# Shaping a minibinder against a Mytilus DUF5050 protein

A tryptophan on one strand of the target, a DUF5050 domain-containing protein from Mytilus, offered its broad ring to a site of mixed nonpolar and charged residues. Against it lay a 65-residue minibinder, making contact mainly through its second strand and second helix. Every structure and binding effect described here was computed rather than measured.

Target sequence: MAIFNLLLKTLLTNLISLDKPSLLIARGGVSIKEEPLWNTKKIVNVTPSGLPVSVDYHWEKQFIYYSEMPAGELYRVKLGDDGSVSPKKIIITTKSMDFSQYAVDWVQDKIYWIDVEKNDTLYVSNLDGTMTKTLAVLNRLVRMTKPILDPYKKYIYFTSSNGIERIGMNGKDRKMIYSDIFFIGTDLGSDMAIDFQTDRIYYIEKVYSRISSMKSDGTDNRQELTNVYKSKFLTCYQGNLYYLGSKYDLDTFMRYNPSTGATTQQDLEHNLWDYRIYHPFAQVSGK

Starting binder: GKFKDYRVYFYDEDGNVVYSKKFWLPVEYIERVRSGEDEELYNRLIRRLVDFYGLDAVRIEVEEV

The predicted pose of the binder on its target:
């Protein structure tokens, strides 16, 4: 009951729409956009020095993280209450940042990141990049999927040669939870998303052109949506699946509700390189 | 940095175009790739694009729109 009361208070005190979250996106720069996606709410990176390729955030601390090719650096800015954006700080330097190999833990206040040039070694650092520790050598043998986090159960999920694995945030209890000889992960953001309310992991199966799901322990696998071609960047928020699709010469931003079958799409003038659902309910703080 | 539209053509091992698409890309970065002056940057860009769209391609060419 305490968690329900906290969620209700957050909705009422922040006056934030539950149904229409903002997006933090990488496209020609880093910005926060509202629905429809052409309405810029805030520009985070006014003069990019390269190609912005990844984004993440910490809602409570108002940190925005991003990387640009080819620098191989993870940057952080802080958003001020007055609409200001701080000067960027370099948090982590590794070429793996060109491939989005990090995730921000908004509960433990940590960053998990993978160095693909060092046998896919998994590290944990503070939010400012200090106090880096080795968690595990993953040696995944495949391309560099973005790790996704369950900070409440304290697991990190990632792809390997032909499956989906998890490892504890302490670097222990590594386990293959899904295996398929034709499964191929991607390093261009997450092809997986977790719904914390149902404890389900949704994942894209590019070979089969579909989205499937399973419980976080790997049981109860099922197909959710077929005929999903050239999709990427799967995200789950408030019972909806969000992803990018391709339609002719356009990227499309897709929203699909598995419970109702309802689908909406928005054609994009320019491609996105990464995005996150930018909303406090995507990052409910820990207790 | 300044951005422009570029069309990227993706080629398989046999030299066939298997995909093309328009991208919004930074001019200074892309011109170093097009000039051949930075092979590492070219290789990282193609890797990201091929993985991004799930393509069976080994080479790209970039054309200003």
């Amino acid at each position: 009951m305490a968690i329900f009361n906290l969620l209700l208070k957050t909705l009422l005190t922040n006056l934030i729409s539950l149904d229409k979250p903002s997006l933090l996106i990488a496209r020609g720069g880093v910005s926060i956009k509202e629905e429809p996606l052409w309405n810029t709410k805030k520009i985070v990176n006014v003069t990019p020095s390269g190609l912005p390729v990844s984004v993440d955030y910490h809602w409570e601390k108002q940190f925005i993280y991003y990387s640009e090719m080819p620098a191989g650096e993870l940057y952080r800015v802080k958003l001020g209450d007055d609409g200001s954006v701080s000067p960027k700080k370099i948090i982590i330097t590794t070429k793996s940042m060109d491939f989005s190999q990090y995730a921000v833990d908004w509960v433990q206040d940590k960053i998990y990141w993978i160095d693909v040039e060092k046998n896919d070694t998994l590290y944990v650092s503070n939010l400012d990049g200090t106090m880096t520790k080795t968690l595990a050598v993953l040696n995944r043998l495949v391309r560099m999927t973005k790790p996704i986090l369950d900070p409440y159960k304290k697991y990190i999920y990632f792809t390997s040669s032909n499956g989906i694995e998890r490892i504890g945030m302490n670097g222990k209890d590594r386990k293959m939870i899904y295996s398929d000889i034709f499964f191929i992960g991607t390093d261009l953001g997450s092809d997986m998303a977790i719904d914390f309310q149902t404890d389900r992991i949704y994942y894209i199966e590019k070979v089969y052109s579909r989205i499937s799901s399973m419980k976080s322990d790997g049981t109860d696998n099922r197909q959710e949506l077929t005929n999903v071609y050239k999709s990427k960047f799967l995200t789950c928020y408030q019972g909806n699946l969000y992803y990018l699709g391709s339609k002719y010469d356009l990227d499309t931003f897709m929203r699909y509700n598995p419970s109702t079958g309802a689908t909406t799409q928005q054609d994009l003038e320019h491609n996105l390189w990464d995005y996150r659902i930018y909303h406090p309910f995507a990052q409910v703080s820990g207790k | 940095g300044k951005f422009k539209d570029y069309r990227v053509y993706f080629y398989d091992e046999d030299g066939n175009v298997v995909y093309s698409k328009k991208f919004w890309l930074p001019v200074e970065y892309i011109e170093r790739v097009r000039s051949g002056e930075d092979e590492e940057l070219y290789n990282r860009l193609i890797r990201r694009l091929v993985d991004f769209y799930g393509l069976d391609a080994v080479r790209i060419e970039v054309e200003e729109v």

Each design was made from the incumbent, the best binder so far, and compared with it.

## 1. K22->M + R44->K

Binder K22, on strand 2, only grazed target D249 and N271. Binder R44, on helix 2, contacted target P70 and formed a salt bridge with D98. The pair was a predicted regression from the incumbent.

M22 made a backbone hydrogen bond to target N271, while K44 kept P70 but lost the salt bridge. Lysine's shorter reach may have been responsible, though neither swap was tested alone.

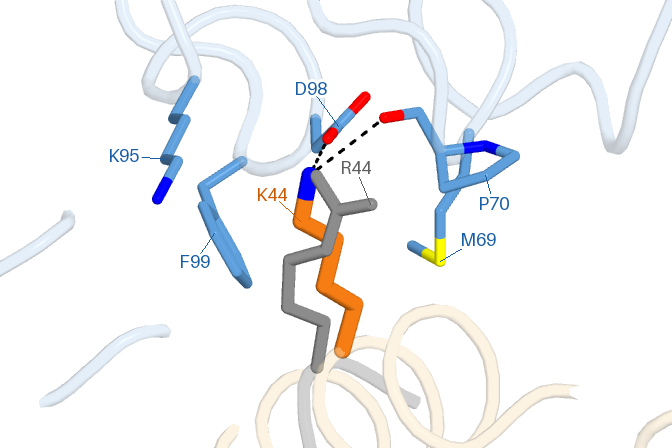
R44->K near target M69, P70 and D98, with the old side chain gray, the new one orange and target residues blue. Dashes in these pictures mark polar contacts in a single prediction; the description keeps to bonds found in a majority of the models.

## 2. D5->P

Binder D5, on strand 1, brushed target H270. The variant's modelled grip was looser than before.

P5 had no lasting contact, and binder K21 lost its hydrogen bond to the backbone of target D249. Proline lacks an amide hydrogen and restricts the backbone, so it plausibly disturbed the sheet.

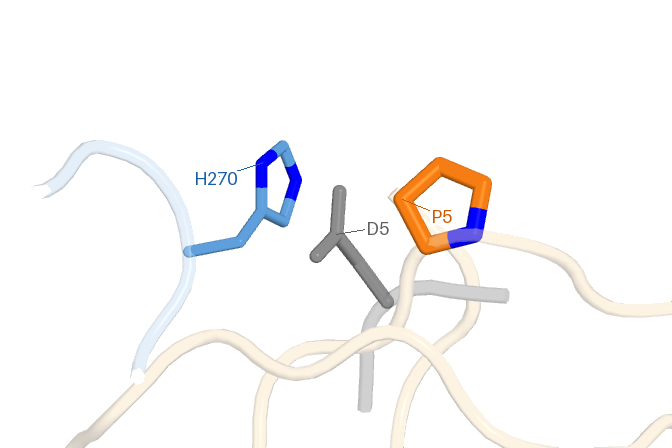
D5->P beside target H270.

## 3. K21->Y + E40->R

Binder K21, on strand 2, hydrogen-bonded to the backbone of target D249 and paired with D251. Binder E40, on helix 2, paired with target K95. The mutant was predicted to bind less avidly than the incumbent.

Y21 hydrogen-bonded to target S246 and D251, but R40 found no steady partner. The new bonds probably failed to repay the lost charge pairing.

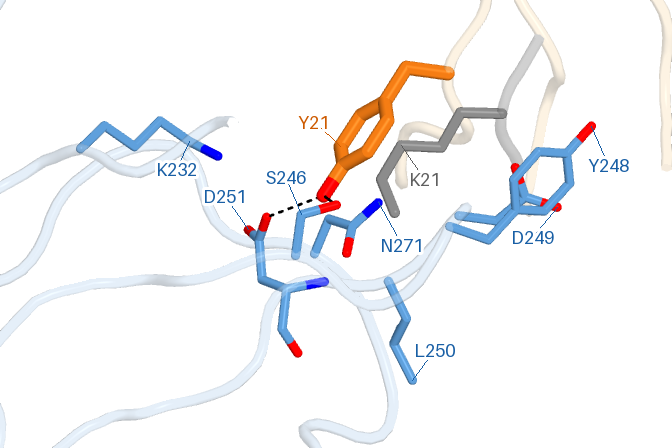
K21->Y among target S246, D249 and D251.

## 4. E40->D + R47->I

On helix 2, binder E40 paired with target K95, while binder R47 rested on target F99 near the similarly charged R143. These swaps were expected to leave binding about as it was.

D40 preserved the salt bridge, and I47 kept the F99 contact without the repulsion. Both apparently served as adequate substitutes, and the start remained the incumbent.

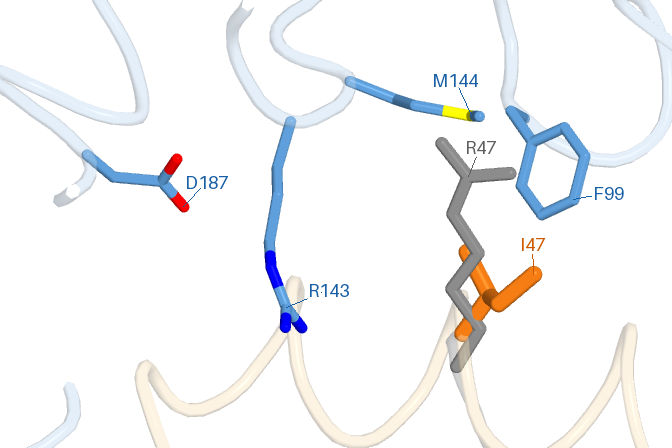
R47->I near target F99 and R143.

## 5. K21->R + L25->N

On strand 2, binder K21 engaged target D249 and D251, and binder L25 lay against target L51 and the tryptophan, W273. The computed result was a large step back.

The binder could not be placed reliably, so no new contacts could be read. A polar asparagine on a nonpolar surface was a plausible cause, but the arginine could not be cleared.

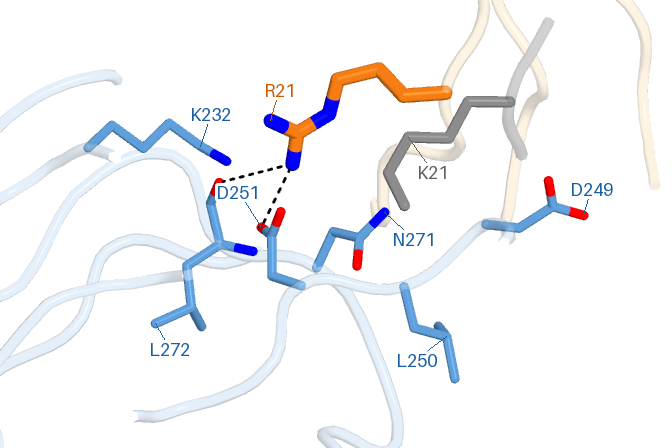
K21->R with target D249, D251 and N271.

## 6. G1->P + K21->E

Binder G1, in the terminal loop, shared a backbone hydrogen bond with target P48, and binder K21 faced target D249 and D251. This variant's predicted hold was looser than the incumbent's.

P1 leaned on target P48, while E21 merely skimmed N271. Bringing a negative charge toward the target's aspartates was a likely cost, although the proline may have contributed.

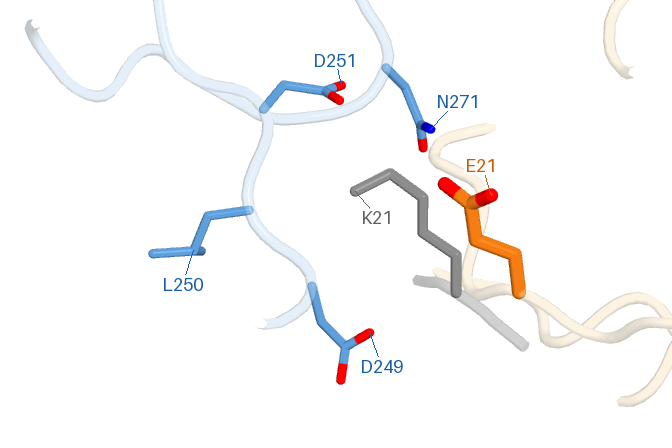
K21->E near target D249, D251 and N271.

## 7. L49->S + Y53->M

On helix 2, binder L49 touched target W273, and binder Y53 lay against target K232 and hydrogen-bonded to D251. The mutant was predicted to bind far less avidly.

No trustworthy arrangement of the complex emerged. Small, polar serine may have left the tryptophan poorly covered, and losing the tyrosine ring may have added to the damage.

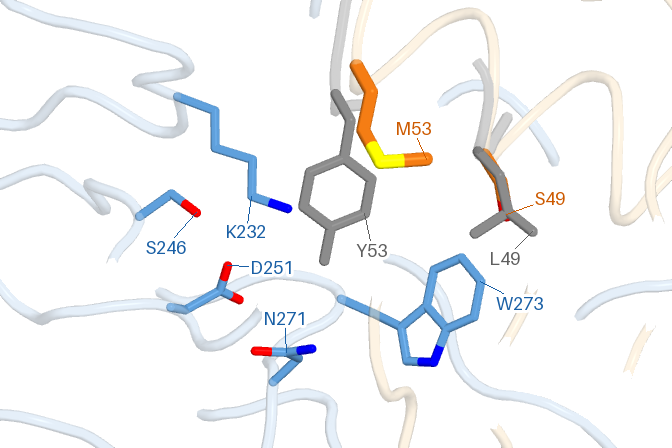
L49->S + Y53->M near target K232, D251 and W273.

## 8. R48->F

Binder R48, on helix 2, pressed against target V53 and M69 and hydrogen-bonded to the backbones of V53, D98 and W273. The swap was expected to improve binding greatly, and it became the incumbent.

F48 nestled among target L51, V53, M69, F99 and W273. Burying a charge means stripping away its water, a cost that arginine's hydrogen bonds probably did not cover in this nonpolar pocket. The gain came even though binder R7 and K21 lost their salt bridges.

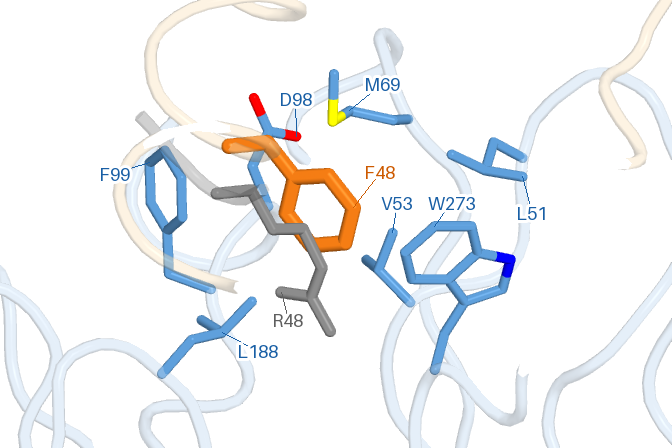
R48->F among target L51, V53, M69, F99 and W273.

## 9. D51->N

Binder D51, on helix 2, now touched target M144 and formed a salt bridge with R143. The prediction showed essentially no change from the incumbent, which stayed.

N51 kept only the M144 contact. The salt bridge apparently added little, as often happens where water competes for the charges.

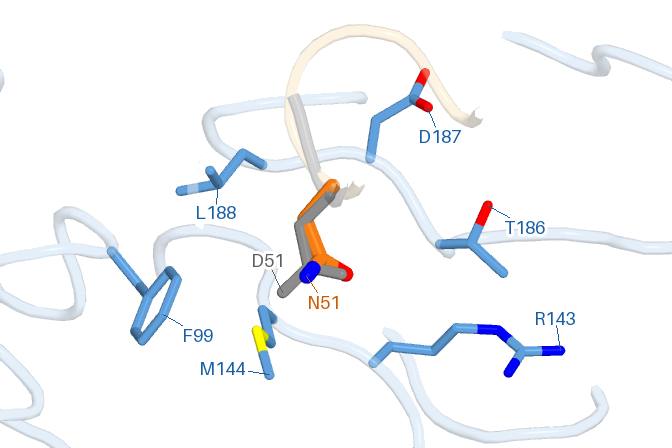
D51->N near target R143 and M144.

## 10. K2->S + Y53->F

Binder K2, in the terminal loop, had no stable partner, and binder Y53 now rested on target L250. The variant's modelled grip was tighter than before, and both swaps were carried forward.

S2 settled against target P48, while F53 reached target D249, L250 and W273. Dropping the hydroxyl may have let the ring fit more closely, but the credit could not be divided between the swaps.

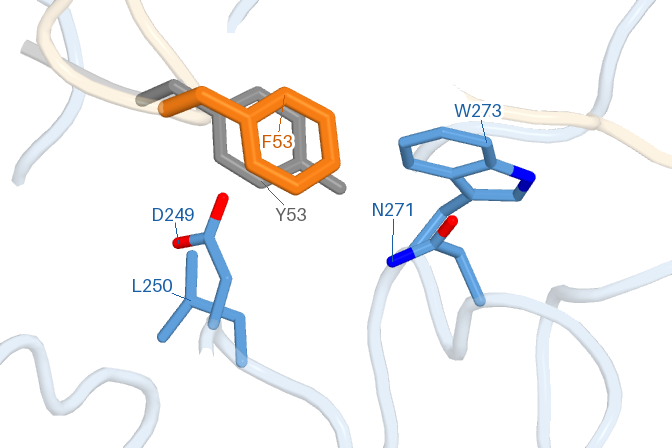
Y53->F near target D249, L250 and W273.

## 11. W24->A + L41->Y

Binder W24, on strand 2, lay against target H270, and binder L41, on helix 2, against target P70. The mutant was predicted to bind less avidly than the incumbent.

Both replacements kept the same partners, so the contacts did not explain the loss. Alanine's much smaller surface was one possibility, and tyrosine's bulk another.

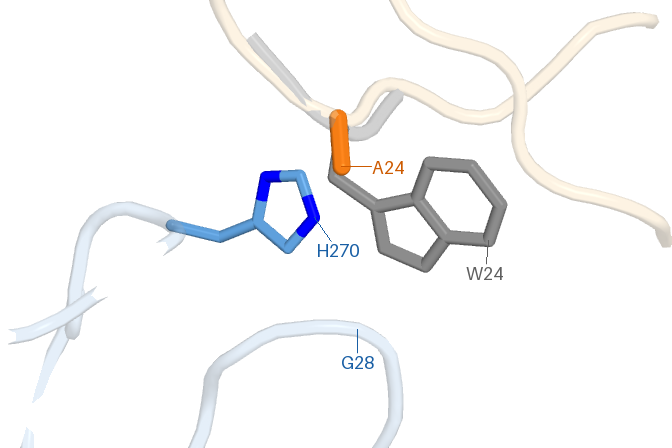
W24->A near target G28 and H270.

## 12. D51->R

Binder D51 was paired with target R143. Reversing its charge was expected to leave binding much the same, and the swap was not kept.

R51 paired with target D187 instead and touched M144 and L188. With both charges available nearby, this position seemed able to accommodate acidic, neutral or basic polar side chains.

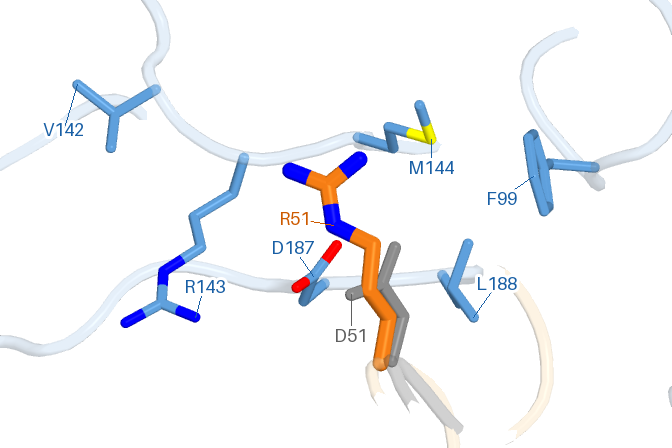
D51->R among target R143, M144, D187 and L188.

## 13. K21->L

Binder K21 now hydrogen-bonded to target N271 and the backbone of D249. The swap was a large predicted regression.

L21 made no sustained contact, and binder F53 lost touch with target W273. This lone swap suggested that lysine's hydrogen bonds, which leucine cannot supply, helped seat this side of the binder.

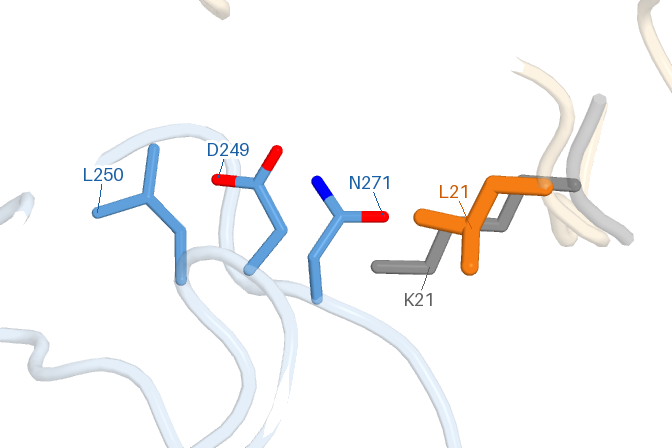
K21->L near target D249, L250 and N271.

## 14. F48->W + F52->I

On helix 2, binder F48 contacted target V53, M69 and W273, and binder F52 spanned target K232, F233, L250 and W273. The variant's computed hold was looser than before.

W48 traded target W273 for F99. I52 retained only W273 of the old partners, adding a backbone hydrogen bond to target K206. An oversized ring at 48, reduced coverage at 52, or both could have been responsible.

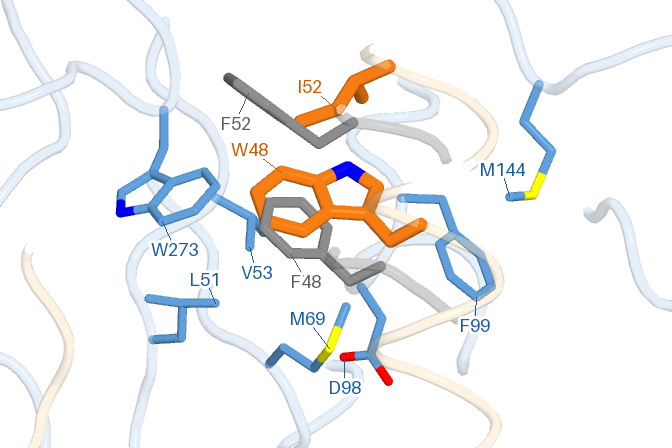
F48->W + F52->I near target V53, M69, F99 and W273.

## 15. E28->D + Y29->L

On helix 1, binder E28 and Y29 both made backbone hydrogen bonds to target P48 and touched S49, with Y29 also reaching target L51, M69 and P70. The mutant was predicted to bind about as well as the incumbent, which stayed.

D28 lost steady contact, and L29 kept only target M69. The thinner contacts did not explain the tie, though a new salt bridge from binder K21 to target D249 may have compensated.

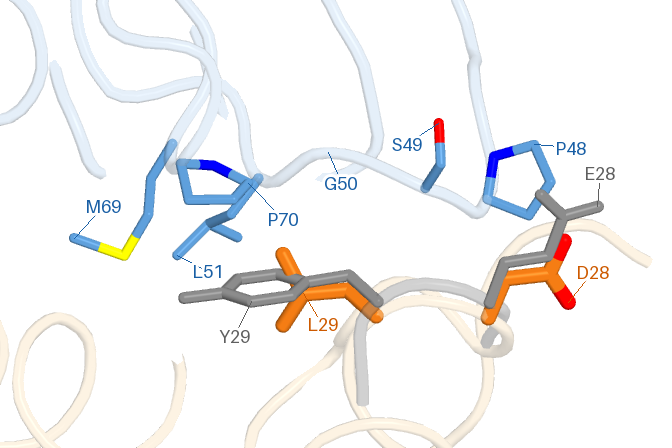
E28->D + Y29->L near target P48, S49, L51 and M69.

## What the target wanted

The best binder was design 10, carrying K2->S + R48->F + Y53->F, and it was predicted to bind far better than the start.

Final binder: GSFKDYRVYFYDEDGNVVYSKKFWLPVEYIERVRSGEDEELYNRLIRFLVDFFGLDAVRIEVEEV

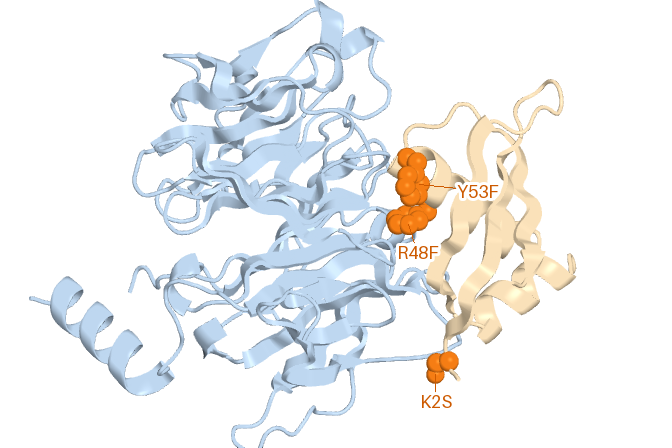
The final complex, with the target pale blue, the binder pale orange and side chains that differ from the start as orange spheres.

The predictions favored a nonpolar core around target W273. The clearest evidence supported phenylalanine at binder position 48, against target V53 and M69, and lysine at binder position 21, hydrogen-bonding to target D249 and N271. Paired swaps gave less direct support for leucines at binder positions 25 and 49, phenylalanines at 52 and 53, and W24 and L41. They also favored an acid at binder position 40 facing target K95, and arginine at 44 facing target D98.

Binder positions 28, 29, 47 and 51 tolerated the swaps tried. The predictions argued against burying a charge at 48, replacing the lysine at 21 or putting proline at 5 in the first strand, and more tentatively against shrinking the nonpolar contacts or making them polar.